# Designing a minibinder for large ribosomal subunit protein uL30m

Target, large ribosomal subunit protein uL30m: MSFFKVTLIRSSIGMPQKKVGVLKALGLRKRMRTVFHKITPATAGQLMKVKELIALSTTDQKMTRREMHEKRQPPPGFVVEKSKFLRSEESSSS

Starting binder: SEEDREVAELMIAVIKSMQRFLQRLRRRRRRGGDAAIEERIRRQERRLRELRALRRRHQRRPSDDDVAAVARLFVDFIDDEDGQ

The predicted pose of the binder on its target:
Amino acid sequence: MSFFKVTLIRSSIGMPQKKVGVLKALGLRKRMRTVFHKITPATAGQLMKVKELIALSTTDQKMTRREMHEKRQPPPGFVVEKSKFLRSEESSSS
Amino acid sequence: SEEDREVAELMIAVIKSMQRFLQRLRRRRRRGGDAAIEERIRRQERRLRELRALRRRHQRRPSDDDVAAVARLFVDFIDDEDGQ
């Protein structure tokens, strides 16, 4: 399921009350704030009314299969080299 | 169903908006078009064709994927229109 990713990129100061109300309903109260909304006709209609104030994209934010990266710790992933002093009988170089 | 009807209404509203933008692009082209305006017109014409086809498929057999498909076309359209 996809979501709208909406970022308010312009100030709503000086906008008609109708547009300000739409931004408030979307949860966009501060510039550069991002919210996610389910893709529905109602939400899309609201976004059309304020399209000049927002940056819009789609994403699978809600249930992206991110749990693998969250529960995965960066493993050390190194192997012990066990033959470090295998049989260097030592020969000092002079 | 009610949700399917709402999606169809969304498609209609987006189609209307896309047509108005395409009209504006075509007027600009008549005043002195370049490769950039031609490309924008071609993109918008493709988007409009795709959305109309999607609307026809939705009317016959609504799918959960229809909303996502409309949303992608809508986002691309808004982004292109805003790039003015």
């Amino acid at each position: 399921m996809s979501f709208f990713k909406v970022t308010l990129i312009r100030s709503s100061i000086g906008m008609p009350q109708k547009k300000v109300g739409v931004l408030k309903a979307l949860g966009l109260r501060k510039r550069m704030r991002t919210v996610f909304h389910k893709i529905t006709p109602a939400t899309a209609g609201q976004l059309m009314k304020v399209k000049e104030l927002i940056a819009l994209s789609t994403t699978d934010q809600k249930m992206t299969r991110r749990e693998m990266h969250e529960k995965r710790q960066p493993p050390p992933g190194f192997v012990v080299e066990k033959s470090k002093f295998l049989r260097s009988e030592e020969s000092s170089s002079s | 169903s009610e949700e399917d009807r709402e999606v169809a209404e969304l498609m209609i509203a987006v189609i209307k908006s896309m047509q108005r933008f395409l009209q504006r692009l075509r007027r600009r082209r008549r005043r002195g078009g370049d490769a950039a305006i031609e490309e924008r017109i071609r993109r918008q014409e493709r988007r409009l064709r795709e959305l109309r086809a999607l609307r026809r498929r939705h009317q016959r057999r609504p799918s959960d994927d229809d909303v996502a498909a409309v949303a992608r076309l809508f986002v691309d359209f808004i982004d292109d229109e805003d790039g003015q």

Every structure here is a computer model, and every binding outcome is a prediction rather than a measurement.

## Round 1: A71N + F74M

How would you characterise the binding outcome of A71N + F74M?

Result: Impaired binding is predicted, so the starting design remains the baseline. Both positions lie in binder helix 3. Ala71 rests against target Phe4 and Ile39, while Phe74 nestles among target Phe4, Ala44, Leu47, Met48 and Leu56. The variant cannot be placed reliably. A polar amide may suit this greasy surface poorly, and flexible methionine may fill it less well than a ring.

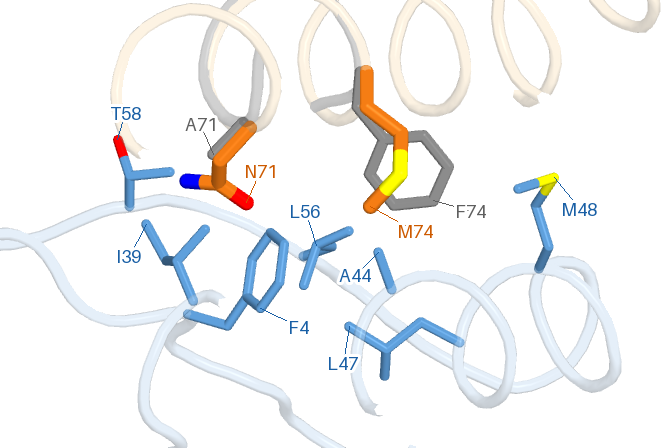
F74M + A71N laid onto the baseline pose near target Phe4, Ile39 and Met48, with old side chains gray, new ones orange and target residues blue. Each close-up shows one of several predicted models, with close polar atoms joined by dashes; the text follows the consensus of the predictions, so the two can differ.

## Round 2: A71G + D82G

Is A71G + D82G worth making in the binder?

Result: Not for binding, as little change is expected. The baseline stays. Without its methyl group, binder position 71 only grazes target Phe4, Ile39 and Thr58. Further along helix 3, Gly82 gives up the faint contact of Asp82 with target Lys51, Glu52 and Ile54. Neither original side chain appears essential.

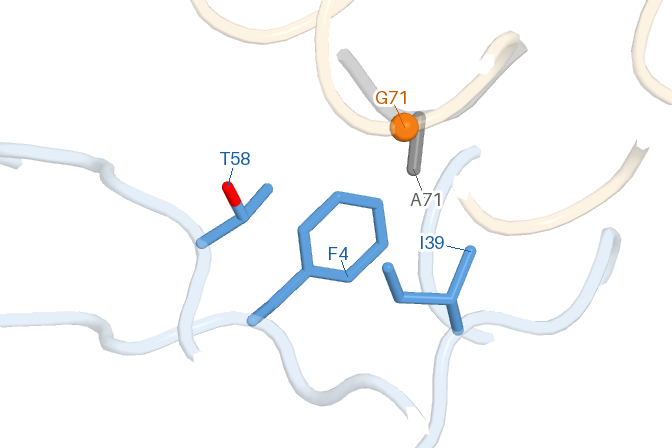
A71G beside target Phe4, Ile39 and Thr58.

## Round 3: L10A + F74K

Does L10A + F74K compromise binding relative to the baseline?

Result: Yes, severely, according to the prediction, and the pair is dropped. Leu10, in binder helix 1, normally covers target Pro41 and Ala44, next to the patch that holds binder Phe74. No dependable binding arrangement emerges for the variant. Alanine removes hydrophobic surface and lysine brings charge to a nonpolar site, so either could be responsible.

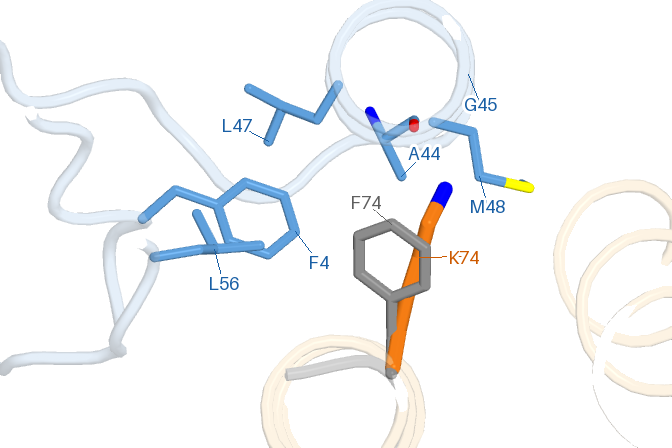
F74K laid onto the baseline pose among target Phe4, Ala44, Leu47, Met48 and Leu56.

## Round 4: L10M + F74E

Is there any binding benefit from L10M + F74E?

Result: None. The pair is a major predicted liability and is discarded. The model cannot settle on a complex, so the new contacts are unknown. Methionine keeps binder position 10 hydrophobic, but a glutamate at 74 would face target Leu47, Met48 and Leu56. Binder Phe74 looks important, although each replacement so far has come with a second mutation.

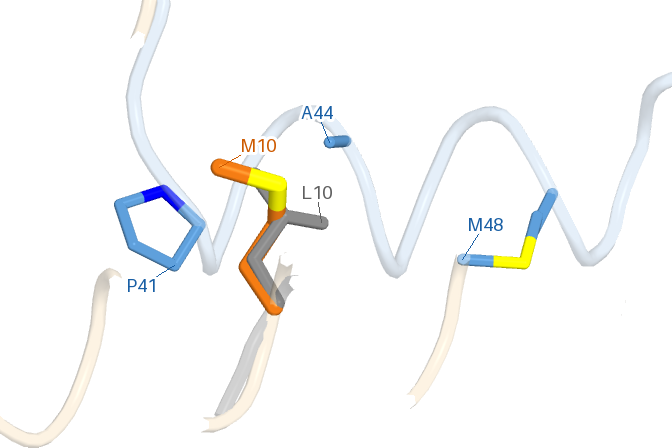
L10M laid onto the baseline pose near target Pro41, Ala44 and Met48.

## Round 5: E6M + A71L

How would you describe the effect of E6M + A71L on binding?

Result: Weaker binding is predicted, and the baseline holds. Glu6, in binder helix 1, lies against target Pro41, and binder Ala71 against target Phe4 and Ile39. Both replacements are hydrophobic, yet the variant's position on the target is uncertain. Leucine may be too bulky for the space alanine occupies, though a cost from Met6 cannot be excluded.

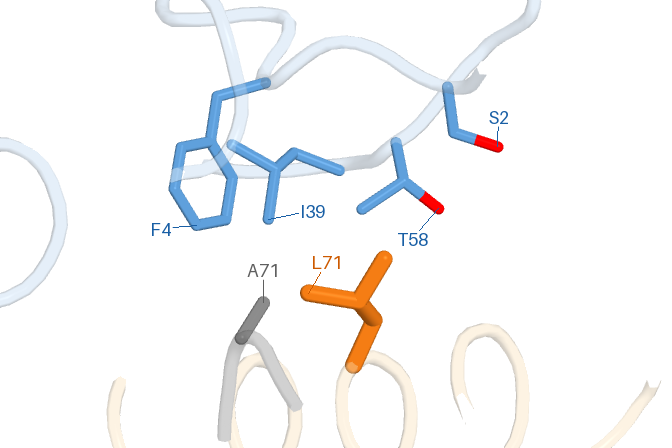
A71L near target Ser2, Phe4, Ile39 and Thr58.

## Round 6: A68P + A71P

Would A68P + A71P be worth adopting?

Result: Probably not; binding is predicted to fall sharply, and neither is kept. Binder Ala68 only brushes target Ser2, while Ala71 sits against the target a turn later. The variant yields no trustworthy complex. Proline lacks the backbone NH that a helix uses for hydrogen bonding, so these substitutions probably distort helix 3, which supplies most of the interface.

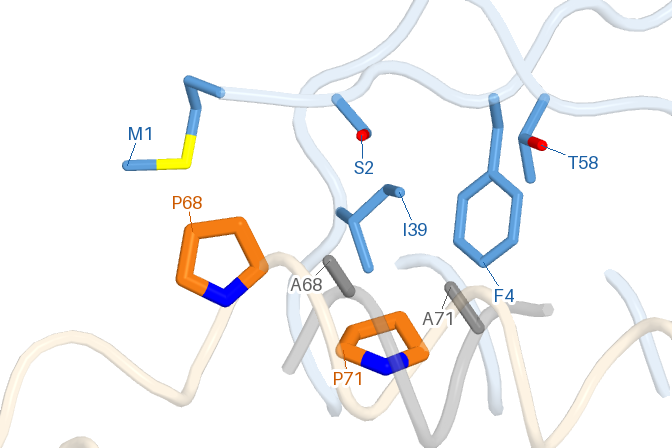
A71P + A68P laid onto the baseline pose near target Ser2, Phe4, Ile39 and Thr58.

## Round 7: Q19R + E45R

Does Q19R + E45R weaken binding compared with the baseline?

Result: No, it roughly matches it in the prediction, and the baseline is retained. Gln19 in binder helix 1 and Glu45 in helix 2 make no lasting contact with the target, and neither do the arginines. Extra positive charge away from the interface seems to matter little.

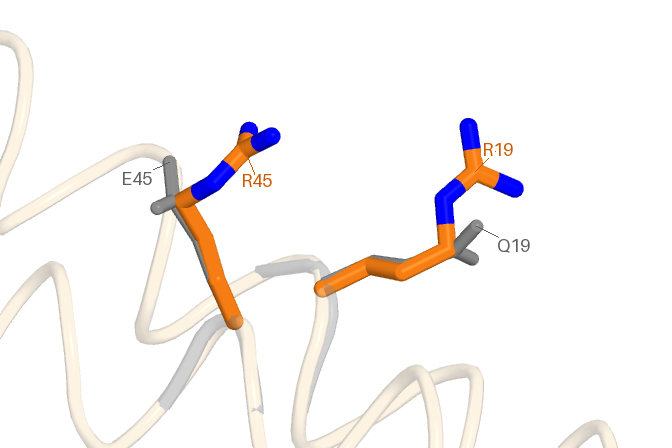
Q19R + E45R, with the old binder laid onto the new pose and no target residue close enough to draw.

## Round 8: A71W + V75S

Does binding gain anything from A71W + V75S?

Result: No. It carries a heavy predicted penalty and is set aside. Binder Val75, a turn beyond Ala71, lies on target strand residues Phe4, Leu56, Ser57 and Thr58. The variant finds no convincing placement. Tryptophan may crowd target Phe4 and Ile39, while small, polar serine would give up valine's hydrophobic cover of the strands.

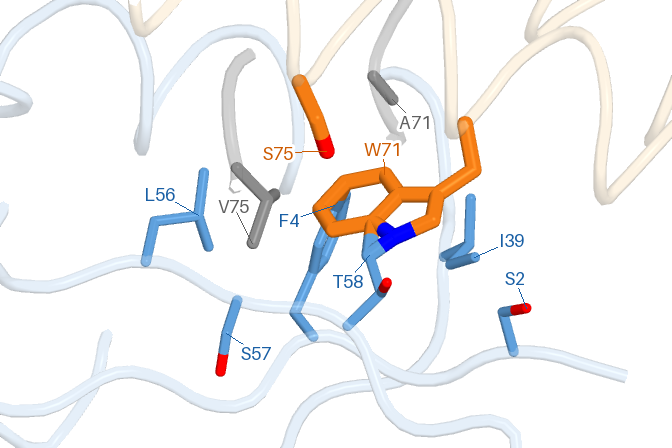
A71W + V75S near target Phe4, Ile39, Leu56, Ser57 and Thr58.

## Round 9: R28M + V75I

What is the binding outcome of R28M + V75I?

Result: Essentially unchanged binding is predicted, so the baseline stands. Binder Ile75 meets the same target residues as valine: Phe4, Leu56, Ser57 and Thr58. Both side chains are branched and hydrophobic, which probably explains the easy swap. Position 28, in binder helix 1, stays clear of the target as arginine or methionine.

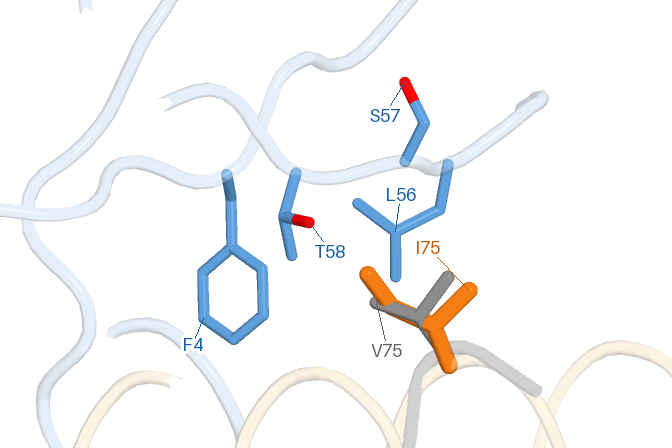
V75I against target Phe4, Leu56, Ser57 and Thr58.

## Round 10: E6N + R72E

Is it worth putting E6N + R72E into the binder?

Result: Not for binding; no real change is expected, and the pair is not adopted. Binder Asn6 reaches target Pro41 only faintly, where the longer glutamate lay against it. In helix 3, Arg72 skims target Ser2 and Thr58, and Glu72 skims just Thr58. These peripheral contacts seem to contribute little, even when a charge is reversed.

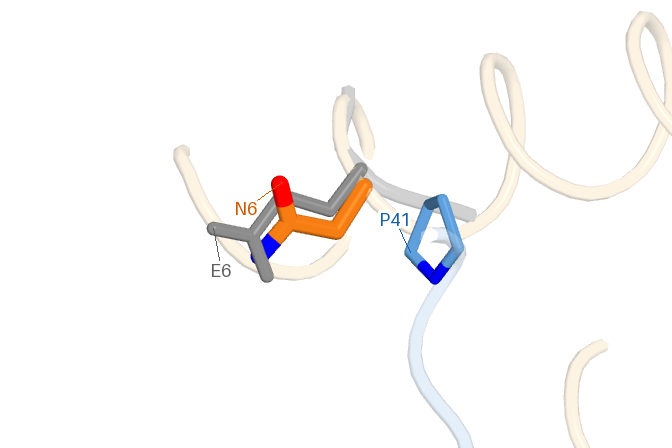
E6N beside target Pro41, with the old binder laid onto the new pose.

## Round 11: A13F + A68K

Is binding compromised by A13F + A68K relative to the baseline?

Result: No, it is a large predicted improvement, and this variant becomes the baseline. In binder helix 1, Ala13 hardly reached target Met48, whereas Phe13 spreads over Ala44, Gly45 and Met48. Glycine has no side chain, which plausibly leaves room for the ring. In helix 3, Lys68 replaces a glancing contact with target Ser2 with a salt bridge to target Asp60.

The surrounding contacts shift too. Binder Phe77 and Ile78 now engage target Met48, and binder Glu6 gains target Thr40, while binder Ala71 and Val75 lose their hold on target Phe4. The mutations arrive together, so the gain belongs to the pair.

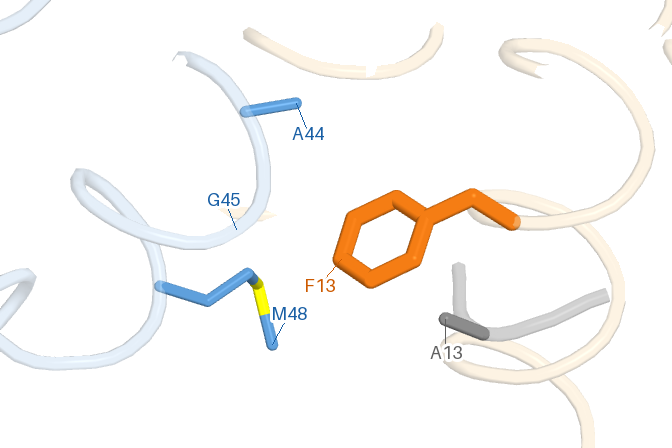
A13F against target Ala44, Gly45 and Met48.

## Round 12: E6Y + A71H

Is there a binding advantage in E6Y + A71H?

Result: None. It is a serious liability in the prediction and is not carried forward. In the new baseline, binder Glu6 touches target Thr40 and Pro41, and binder Ala71 touches target Ile39. With rings at both positions, no reliable complex is obtained. Crowding at 71 would fit the earlier rounds, though Tyr6 may share the blame.

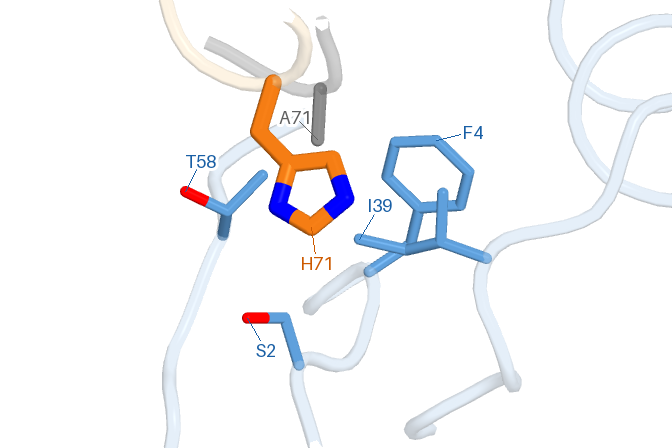
A71H near target Ser2, Phe4, Ile39 and Thr58.

## Round 13: L10Y + D79I

How would you characterise binding after L10Y + D79I?

Result: Greatly impaired binding is predicted, and the baseline is kept. Binder Tyr10 reaches target Ile39, Pro41 and Ala44, where Leu10 now covers only Pro41. However, binder Glu6 loses target Pro41, and binder Phe74 loses target Leu47. Position 79 in helix 3 has no stable target contact before or after. The larger ring may disturb its neighbours' fit, so a side chain that touches more is not necessarily better.

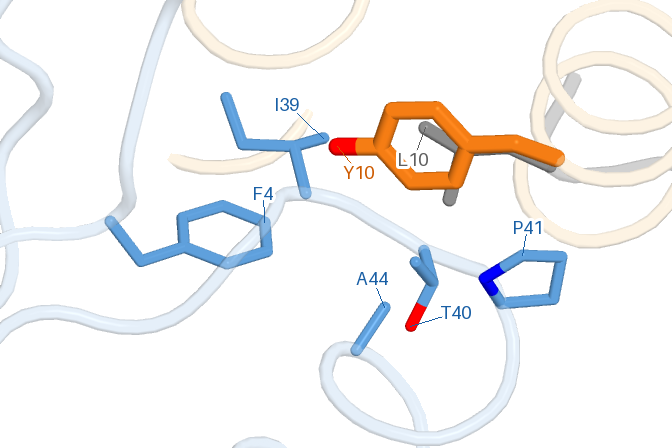
L10Y beside target Ile39, Pro41 and Ala44.

## Round 14: E81M + D82A

Is E81M + D82A a worthwhile change to the binder?

Result: Probably, yes. A gain in binding is predicted, and the pair joins A13F + A68K in the baseline. In binder helix 3, Glu81 lay against target Lys51 and formed a salt bridge with it. Met81 gives up that bridge but contacts both Lys51 and Met48, plausibly extending the hydrophobic patch along lysine's carbon chain. Binder Ala82 just brushes target Lys51, whereas Asp82 also came near target Glu52. Removing that like-charge encounter may help too.

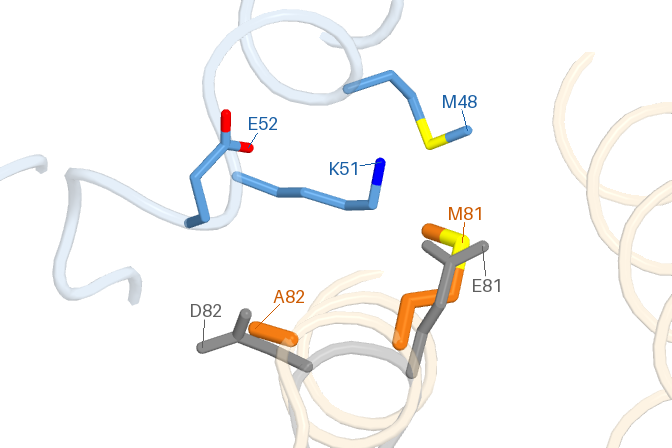
E81M + D82A near target Met48, Lys51 and Glu52.

## Round 15: K68Q + I78G

Does K68Q + I78G cost binding relative to the baseline?

Result: Yes, the predicted cost is large, and both mutations are dropped. Neutral Gln68 in the binder cannot keep the salt bridge to target Asp60 and only skims Ser2, Thr58, Thr59 and Asp60. Binder Gly78 loses isoleucine's contacts with target Met48, Lys51 and Leu56, and may loosen helix 3. Binder Glu6 also slips from target Thr40. These losses cannot be weighed separately.

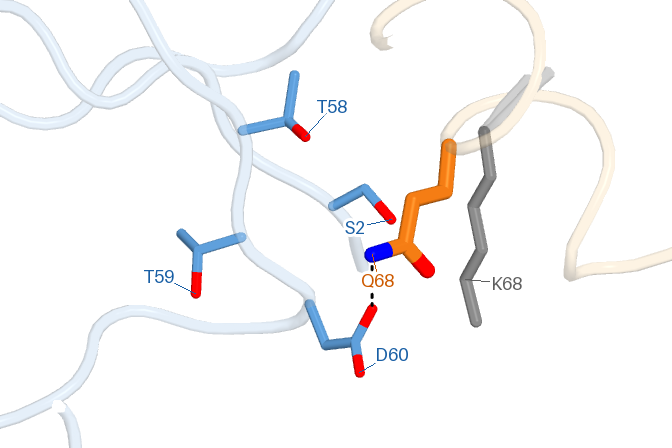
K68Q near target Ser2, Thr58, Thr59 and Asp60.

## Round 16: F13Q + M81Y

Does F13Q + M81Y bring any binding benefit?

Result: None. It is a major predicted setback, so the baseline remains. Binder Gln13 keeps target Met48 but loses Ala44 and Gly45, while binder Tyr81 keeps target Lys51 but loses Met48. Binder Phe77 and Ile78 also leave Met48, and Glu6 leaves target Thr40. Binder Leu10 and Ala71 regain target Ala44 and Phe4, respectively, apparently without making up the difference. The hydrophobic cluster around target Met48 seems to have come apart.

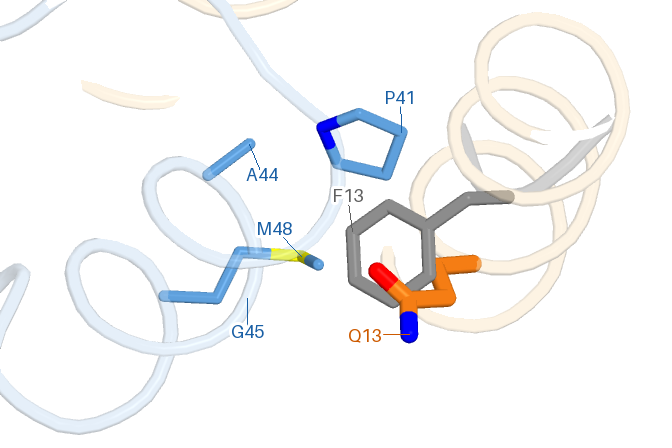
F13Q near target Pro41, Ala44, Gly45 and Met48.

## Round 17: D64Q + V75I

What happens to binding with D64Q + V75I?

Result: About the same binding is predicted, and the baseline is unchanged. Position 64, in a binder loop, holds no lasting target contact as either residue. Binder Ile75 lies on target Leu56 and Ser57, as valine does. Binder Phe77 and Met81 lose target Met48, and binder Ile78 loses target Leu56. The contacts do not explain why these losses leave the prediction level.

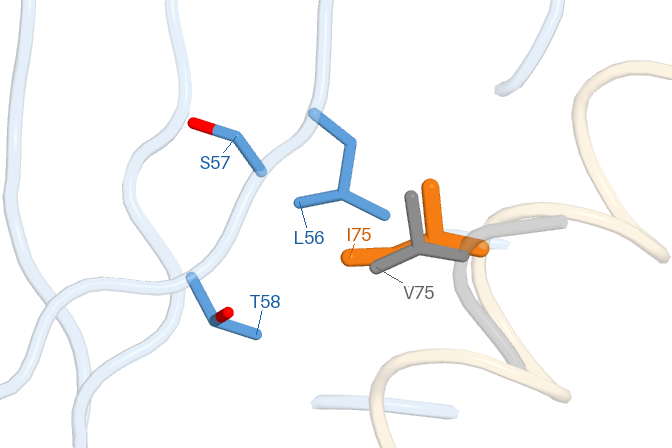
V75I beside target Leu56, Ser57 and Thr58.

## The final design

The best design comes from round 14 and carries A13F + A68K + E81M + D82A. It is predicted to bind far better than the starting design, and its interface is modelled with confidence.

Final binder: SEEDREVAELMIFVIKSMQRFLQRLRRRRRRGGDAAIEERIRRQERRLRELRALRRRHQRRPSDDDVKAVARLFVDFIDDMAGQ

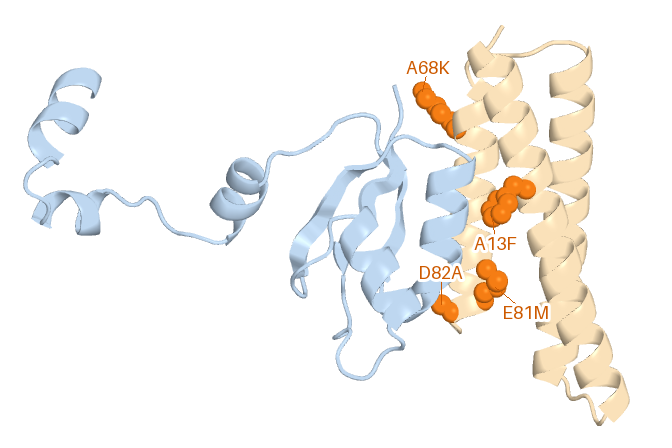
The final complex, with the target pale blue, the binder pale orange and side chains that differ from the start shown as orange spheres.

## What this target wants from a binder

The predictions favor a hydrophobic face built from binder helices 1 and 3. At its centre, Phe74 fits among target Phe4, Ala44, Leu47, Met48 and Leu56. Phe13 covers target Ala44 and Gly45 and joins binder Phe77, Ile78 and Met81 around target Met48. At the edges, the favored design has a positive Lys68 opposite target Asp60, and alanine at 82.

Elsewhere, the models favor modest side chains in the binder: leucine at 10 against target Pro41, Val67 and a small residue at 71 beside target Ile39, and valine or isoleucine at 75 over target Leu56 and Ser57.

They disfavor anything larger than alanine at binder position 71, tyrosine at 10, prolines in helix 3, charge at 74, and polar or truncated side chains at 13, 75 and 78. Because every round pairs its mutations, these preferences are inferences rather than isolated effects.